The target is a dehydratase from Actinomycetes.

Target sequence: MKGEEGVTHARPAAAELVYAEDMHVGQQVELGSYEVTDADLVEFASAWDPQWFHVDSEAAEQGQFGGLIASGIHTLAILTRLTFEAVGYRWAMIAGRGFKELRFPRPVRPGDVLTGEVVLSDIAFDDRERALVTTQSTLVEQHGRPVLTVQLEAYVRARPQ

Starting minibinder sequence: SDMEQAEEDLEYSLFELGTIMRFLQKMLDALPDSDDEGIAERRESLQEMLESAQKDYDEALAEYEALRAAMQ

In silico complex, binder last:
Amino acid sequence: MKGEEGVTHARPAAAELVYAEDMHVGQQVELGSYEVTDADLVEFASAWDPQWFHVDSEAAEQGQFGGLIASGIHTLAILTRLTFEAVGYRWAMIAGRGFKELRFPRPVRPGDVLTGEVVLSDIAFDDRERALVTTQSTLVEQHGRPVLTVQLEAYVRARPQ
Amino acid sequence: SDMEQAEEDLEYSLFELGTIMRFLQKMLDALPDSDDEGIAERRESLQEMLESAQKDYDEALAEYEALRAAMQ
Repeated sequence: MKGEEGVTHARPAAAELVYAEDMHVGQQVELGSYEVTDADLVEFASAWDPQWFHVDSEAAEQGQFGGLIASGIHTLAILTRLTFEAVGYRWAMIAGRGFKELRFPRPVRPGDVLTGEVVLSDIAFDDRERALVTTQSTLVEQHGRPVLTVQLEAYVRARPQ
Repeated sequence: SDMEQAEEDLEYSLFELGTIMRFLQKMLDALPDSDDEGIAERRESLQEMLESAQKDYDEALAEYEALRAAMQ
């Protein structure tokens, strides 16, 4: 009966996982798309980054950005979602480590359609049955102009013996 | 112009990097003052992210200031 444990997360079987040994430097991951809406921007920012130019359409139109823009935190969250959807949640993730080289070249606005690419730039095994995987990630909007670039670091499990 | 667009883009980038840095600083400040291994590891990761974001901000600021000087 499913009642108690009532909520389960979908964890891939071990045979379905992609381990650090299955990854390659230079490997490219093409992202799907995310359509940005006013409602999504306001919902996210109201919870996490409630600055007026992220949540108040009328005030934002009078401000320096000329309308609502996404929180940069939301743009990072979109990248994360699109990345793991693109790999079917099958990377044998241990934990995110951090980021560097973070840039926000352009605002994200309602009506934008975001997509992008992730390139694996480094895979470094250590003696703890894992590798630190570094990716170079880029999100672009519908005309191909970047809205976010970042290097992300995460530990991925080495294949079990 | 291309220079005016580059200026605006750098202003926006500085704004969002500042937001990220404030968020990271708040997270770092919220950690308990503790020697617990898990808390210490989280503090180190947050400190490293904040240092990296600060570096990115300083580079963008230097680029912005150089552009503004060239536009005079």

All structures and binding outcomes described here are computed predictions, and none comes from an experiment.

## Trial 1: E16W

The swap E16W, in the binder's first helix, is predicted to destabilize the complex. In the parent sequence, the best design so far, Glu16 forms a hydrogen bond with the backbone of target Gly72 and rests against target Phe104. With tryptophan, the model finds no reliable placement for the binder, suggesting that the site cannot accommodate so large a ring. Glu16 stays.

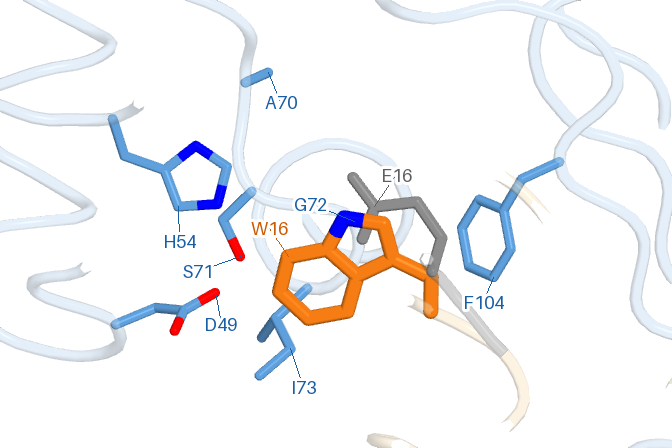
E16W, with the old side chain in gray, the new one in orange and target residues, including His54, Gly72 and Phe104, in blue. The close-ups each come from a single predicted structure, whose polar contacts are dashed; a bond that most other predictions lack is treated as absent in the text.

## Trial 2: E48D

Predicted affinity is essentially unchanged by E48D, in the second helix. Binder Glu48 forms a salt bridge with target Arg97, and aspartate preserves it despite being one methylene shorter. The long, flexible arginine can probably adjust to either reach. The swap is not carried forward.

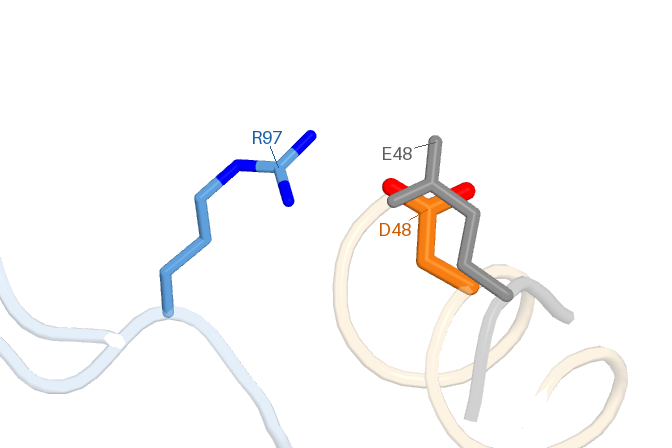
E48D beside target Arg97.

## Trial 3: F23L

The calculation neither favors nor disfavors F23L, in the first helix. Leucine meets target Ile73 as phenylalanine does, so this hydrophobic contact does not seem to require a ring. Elsewhere, binder Asp56 loses its hydrogen bond to the backbone of target Glu101, while binder Glu59 no longer sits near that residue's like charge. The parent sequence is retained.

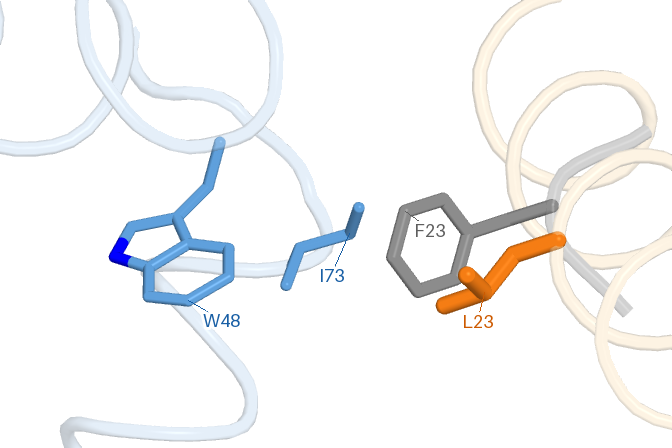
F23L with target Trp48 and Ile73.

## Trial 4: M49V

With M49V, in the second helix, the design is about as likely to bind as before, by the model. Methionine lies across target strand residues Gly98 and Phe99, whereas the shorter valine reaches only Phe99. Meanwhile, binder Ser13 gains a hydrogen bond to the backbone of target Phe104, and binder Asp56 escapes the charge of target Glu101. These changes may offset one another, and Met49 is kept.

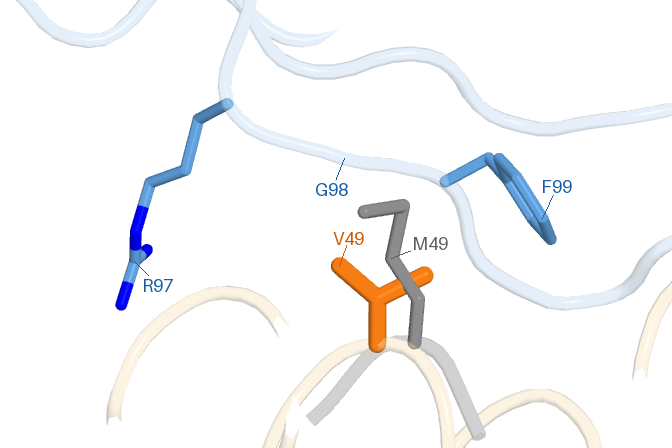
M49V against target Arg97, Gly98 and Phe99.

## Trial 5: E16K

Predicted affinity decreases sharply with E16K. Where glutamate engages the target's Gly72 backbone and Phe104, lysine yields no dependable bound structure. Its ammonium group cannot accept a hydrogen bond, and a long, positively charged side chain may fit poorly here, though without a structure this remains an inference. The swap is discarded.

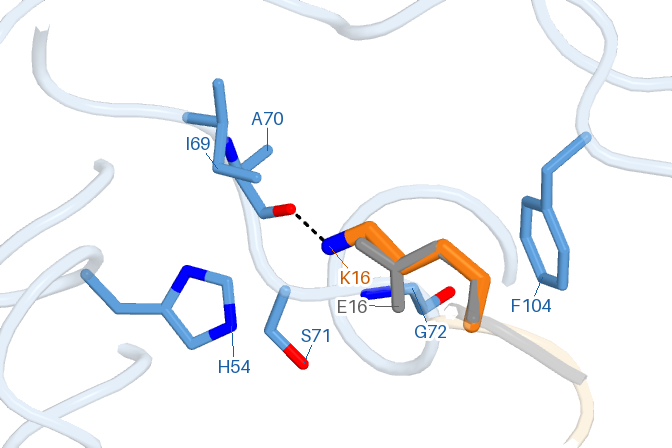
E16K among target His54, Ser71, Gly72 and Phe104.

## Trial 6: S13D

The first-helix swap S13D is predicted to stabilize the complex greatly. Serine only grazes target Arg103 and Phe104. Aspartate sits against both, forming a salt bridge with Arg103 and a hydrogen bond with the backbone of Phe104. A short carboxylate appears well matched to this loop, where a positive side chain adjoins an accessible backbone.

In addition, binder Asp9 gains a salt bridge with target Arg106, and binder Asp56 comes into contact with target Leu102. S13D enters the parent sequence.

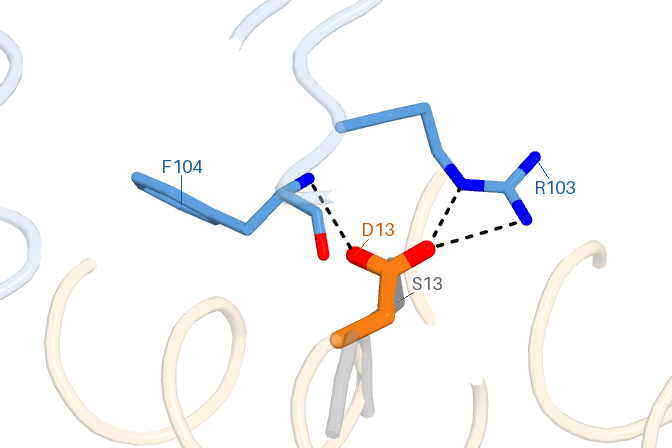
S13D alongside target Arg103 and Phe104.

## Trial 7: L17F

L17F, one helical turn further on, is strongly disfavored by the calculation. Binder Leu17 nestles against target Leu102 and Phe104. Phenylalanine keeps the Leu102 contact but meets target Arg103 in place of Phe104, and binder Asp56 loses touch with Leu102. Since both side chains are hydrophobic, the penalty probably reflects shape, with the broad, rigid ring unable to settle where leucine does. Leu17 remains.

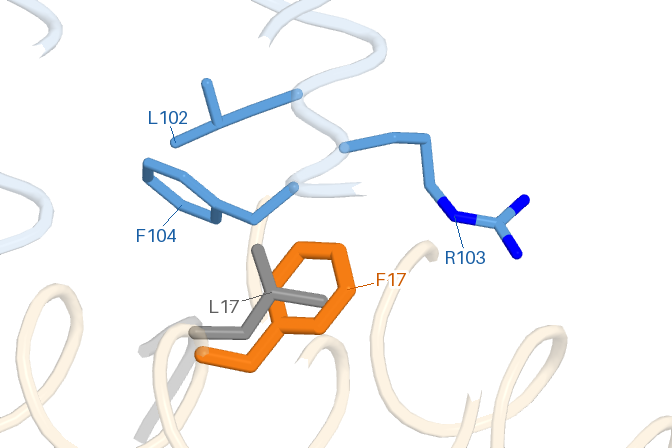
L17F with target Leu102, Arg103 and Phe104.

## Trial 8: F23Y

F23Y leaves the predicted stability of the complex about the same. Tyrosine retains the contact with target Ile73 and adds a hydrogen bond to the backbone of target Trp48. A polar group must give up water to make such a bond, which may explain the lack of a net gain. The swap is not adopted.

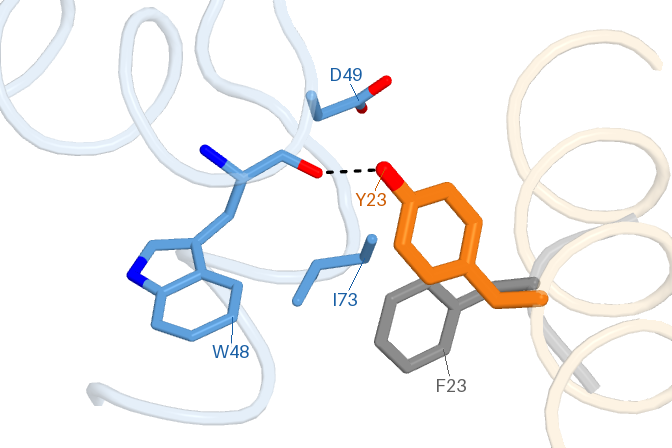
F23Y near target Trp48, Asp49 and Ile73.

## Trial 9: D56T

Predicted affinity increases with D56T, in the second helix. Aspartate forms hydrogen bonds with the backbone of target Glu101 and Leu102, but brings its negative charge close to that of Glu101. Neutral threonine keeps the bond to Leu102 and lies against target Glu101 and Arg103, so relief of repulsion plausibly outweighs the lost bond.

On the first helix, binder Glu8 now contacts target Phe65 and pairs with target Arg109, and binder Asp9 settles against target Arg106. D56T joins S13D in the parent sequence.

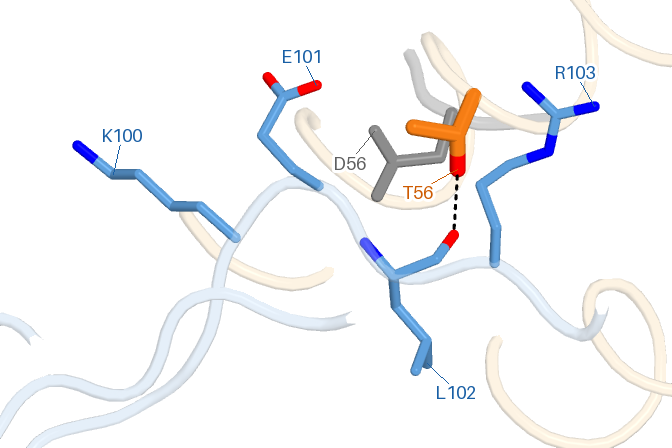
D56T facing target Lys100, Glu101, Leu102 and Arg103.

## Trial 10: E8I/A60V

Together, E8I/A60V make no appreciable difference to predicted affinity. On the first helix, Ile8 keeps glutamate's contact with target Phe65 but forfeits the salt bridge to target Arg109. On the second, Val60 leans on target Arg103, which alanine scarcely reaches.

However, binder Lys55 loses a salt bridge with target Glu101, and binder Thr56 loses both its contact with Glu101 and its hydrogen bond to the target's Leu102 backbone. Gains and losses may cancel, and the pair is not taken forward.

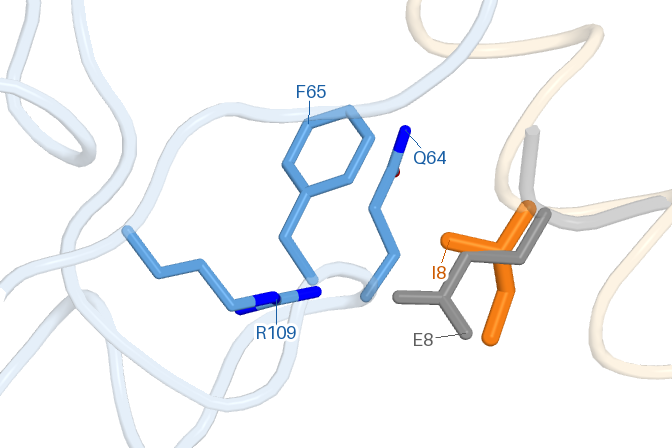
E8I with target Gln64, Phe65 and Arg109.

## Trial 11: E8I/F15N

The design carrying E8I/F15N is more likely to bind, by the model. Binder Ile8 again touches target Phe65 and gives up the salt bridge to target Arg109. Further along the first helix, Phe15 contacts target Gln51 and Phe53, whereas the smaller, polar Asn15 retains only Phe53.

These contacts do not explain the improvement. The contrast with the preceding trial hints at a role for Asn15, but neither swap is tested alone, so the credit belongs to the pair. Both enter the parent sequence.

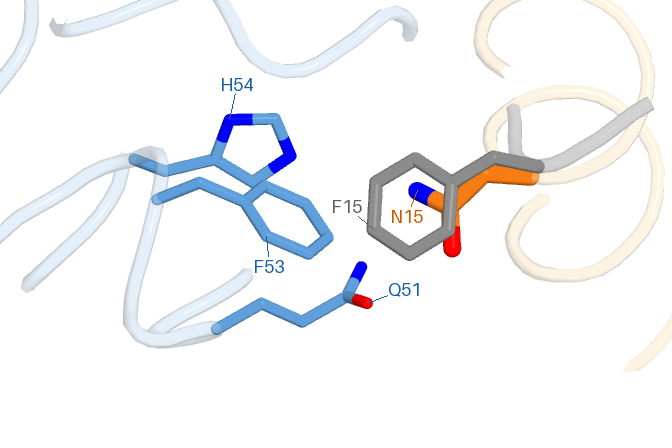
F15N beside target Gln51, Phe53 and His54.

## Trial 12: E16G/T56I

The combination E16G/T56I is predicted to destabilize the complex. In the current parent sequence, Glu16 lies against target Ser71, Gly72 and Phe104 and forms hydrogen bonds with target His54 and the Gly72 backbone, albeit near the like charge of target Asp49. Glycine leaves only a faint contact with Phe104. Binder Ile56 still meets target Glu101 and Arg103, but loses threonine's contact and backbone hydrogen bond with target Leu102.

New contacts elsewhere, including those of binder Thr19 and Ile20 with target Ile73, do not compensate. Either swap could be responsible, and glycine may also loosen the helix. Neither is kept.

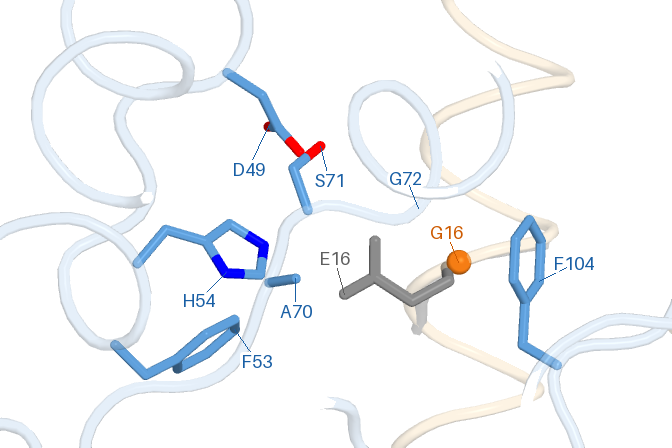
E16G amid target Asp49, His54, Ser71, Gly72 and Phe104.

## Trial 13: E37Q

The calculation is indifferent to E37Q, in the second helix. Binder Glu37 forms a salt bridge with target Arg128, whereas the uncharged glutamine hardly reaches it. This pairing with a loop residue seems to contribute little, as is common when water competes for both charges. The parent sequence stands.

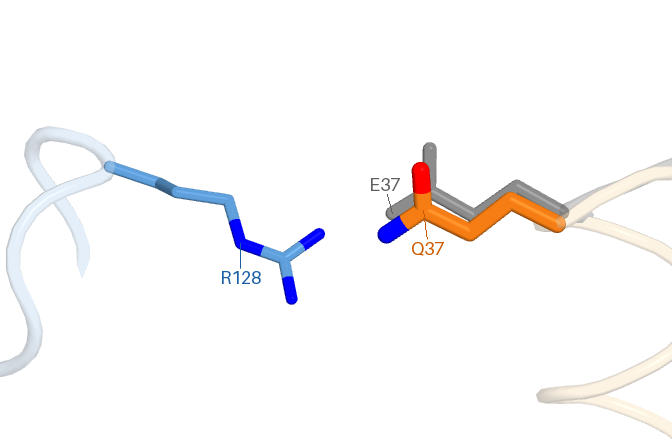
E37Q next to target Arg128.

## Trial 14: F23M

Predicted affinity holds steady with F23M. Methionine only brushes target Ile73, against which phenylalanine rests fully. Taken with the leucine and tyrosine variants, this suggests that binder position 23 tolerates several sizeable side chains and that close contact with Ile73 matters little there. Phe23 is retained.

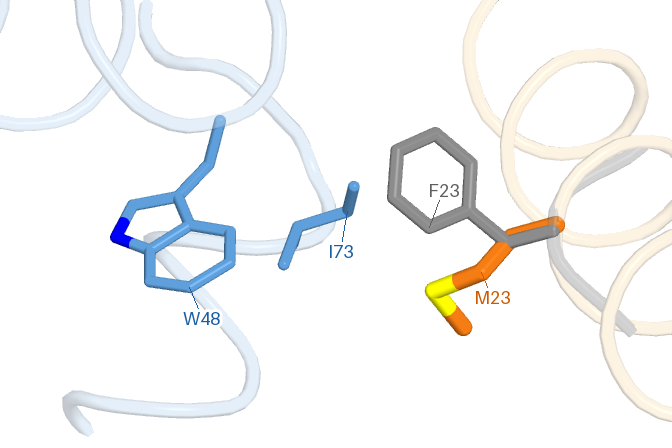
F23M near target Trp48 and Ile73.

## Trial 15: R42F

R42F, in the second helix, is predicted neither to stabilize nor to destabilize the complex. Binder Arg42 has only a marginal contact with target Arg97, and phenylalanine makes no lasting contact with the target. The position appears to lie outside the working interface, where a hydrophobic ring finds no partner. The swap is set aside.

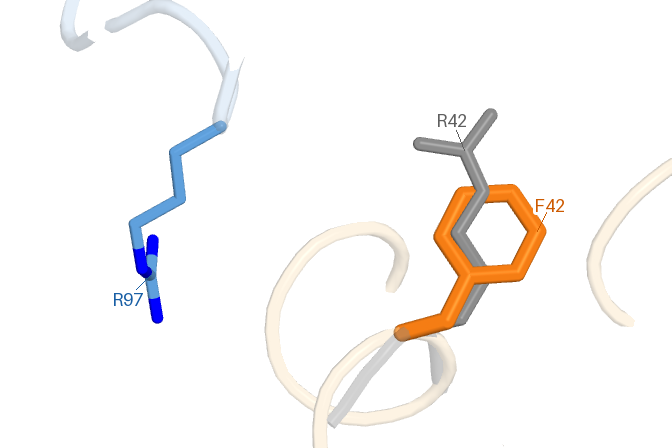
R42F with target Arg97.

## Trial 16: Y12L/E59R

With Y12L/E59R, the design is less likely to bind, by the model. Tyr12, on the binder's first helix, spans target loop residues Phe65, Ile69, Phe104, Arg106 and Pro107 and forms a hydrogen bond with the backbone of target Ala70. Leucine loses that bond along with the Ile69 and Phe104 contacts.

On the second helix, Arg59 replaces a like-charge approach to target Glu101 with a salt bridge, but binder Lys55 loses its own bridge to that residue. Removal of the tyrosine is the more plausible cause of the decline, although the paired swaps cannot be separated. Both are dropped.

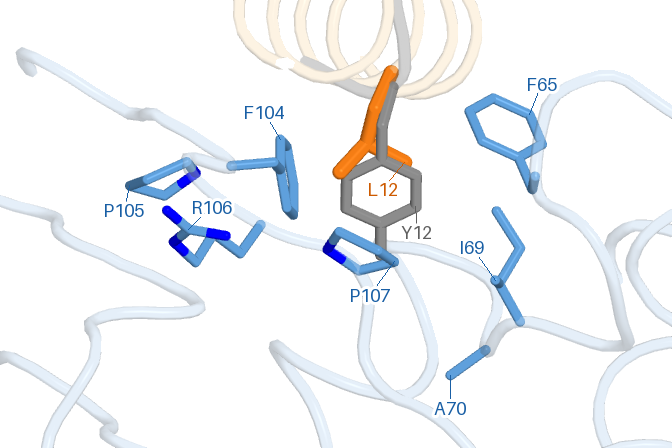
Y12L among target Phe65, Ile69, Ala70, Phe104, Arg106 and Pro107.

## Trial 17: E16S

E16S has little effect on predicted affinity. Serine keeps the contact with target Phe104 but lacks glutamate's hydrogen bonds to target His54 and the Gly72 backbone. It also removes the negative charge near target Asp49, while binder Thr19 and Ile20 gain contact with target Ile73, and Ile20 with target Leu76.

These effects may balance. Position 16 evidently does not require a negative charge, and the tryptophan and lysine results more likely reflect what those side chains introduce. The parent sequence keeps Glu16.

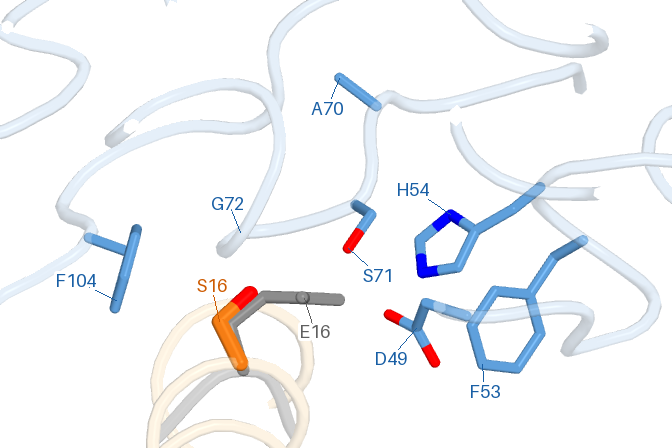
E16S with target Asp49, His54, Gly72 and Phe104.

## Trial 18: Q5E/R42K

The calculation shows no clear preference between Q5E/R42K and the parent sequence. Near the start of the first helix, Gln5 only skims target Arg106, whereas Glu5 forms salt bridges with target Arg106 and Arg145. Binder Lys42 loses arginine's slight contact with target Arg97 and finds no stable partner. The new bridges may be too exposed to add much, and neither swap is retained.

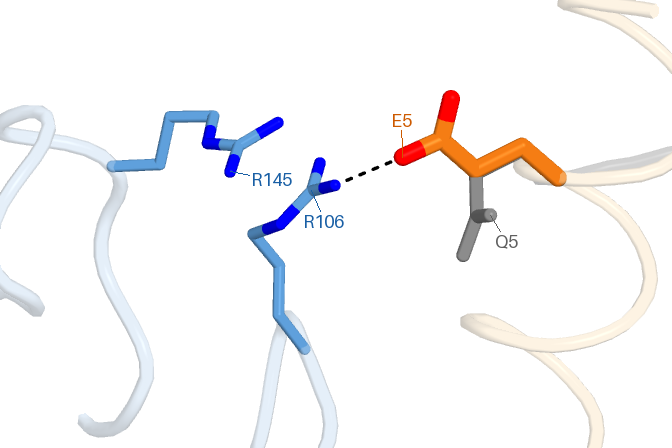
Q5E beside target Arg106 and Arg145.

## The best design and what the target favors

The best design in the series carries E8I/S13D/F15N/D56T, and its predicted affinity is far higher than that of the starting sequence. Its interface is modelled with confidence.

Final sequence: SDMEQAEIDLEYDLNELGTIMRFLQKMLDALPDSDDEGIAERRESLQEMLESAQKTYDEALAEYEALRAAMQ

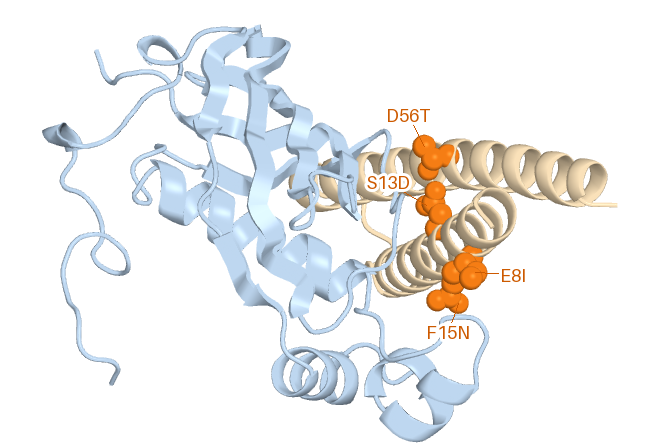
The whole final complex, with the target in pale blue, the binder in pale orange and the side chains that differ from the start as orange spheres.

The predictions favor a binder whose first helix fits closely around the target loop containing Leu102, Arg103 and Phe104. The clearest preferences are for aspartate at binder position 13, which engages both the Arg103 charge and the Phe104 backbone, and for leucine over phenylalanine at position 17. Binder Tyr12 appears to anchor the neighboring loops through its ring and hydroxyl, though the evidence comes from a paired swap. Position 16 accepts glutamate or serine, both able to receive a hydrogen bond, and binder Ile8 and Asn15 are favored together.

The second helix follows the target from Arg97 to Arg103. Here the predictions prefer neutral threonine to aspartate at binder position 56, beside target Glu101, while positions 48 and 49 tolerate the shorter side chains tried. Swaps at binder positions 5, 23, 37 and 42 make little predicted difference, even when they add a salt bridge or hydrogen bond. By the model, the features to avoid are a bulky ring at position 16 or 17, a positive charge at position 16, and a negative charge at position 56.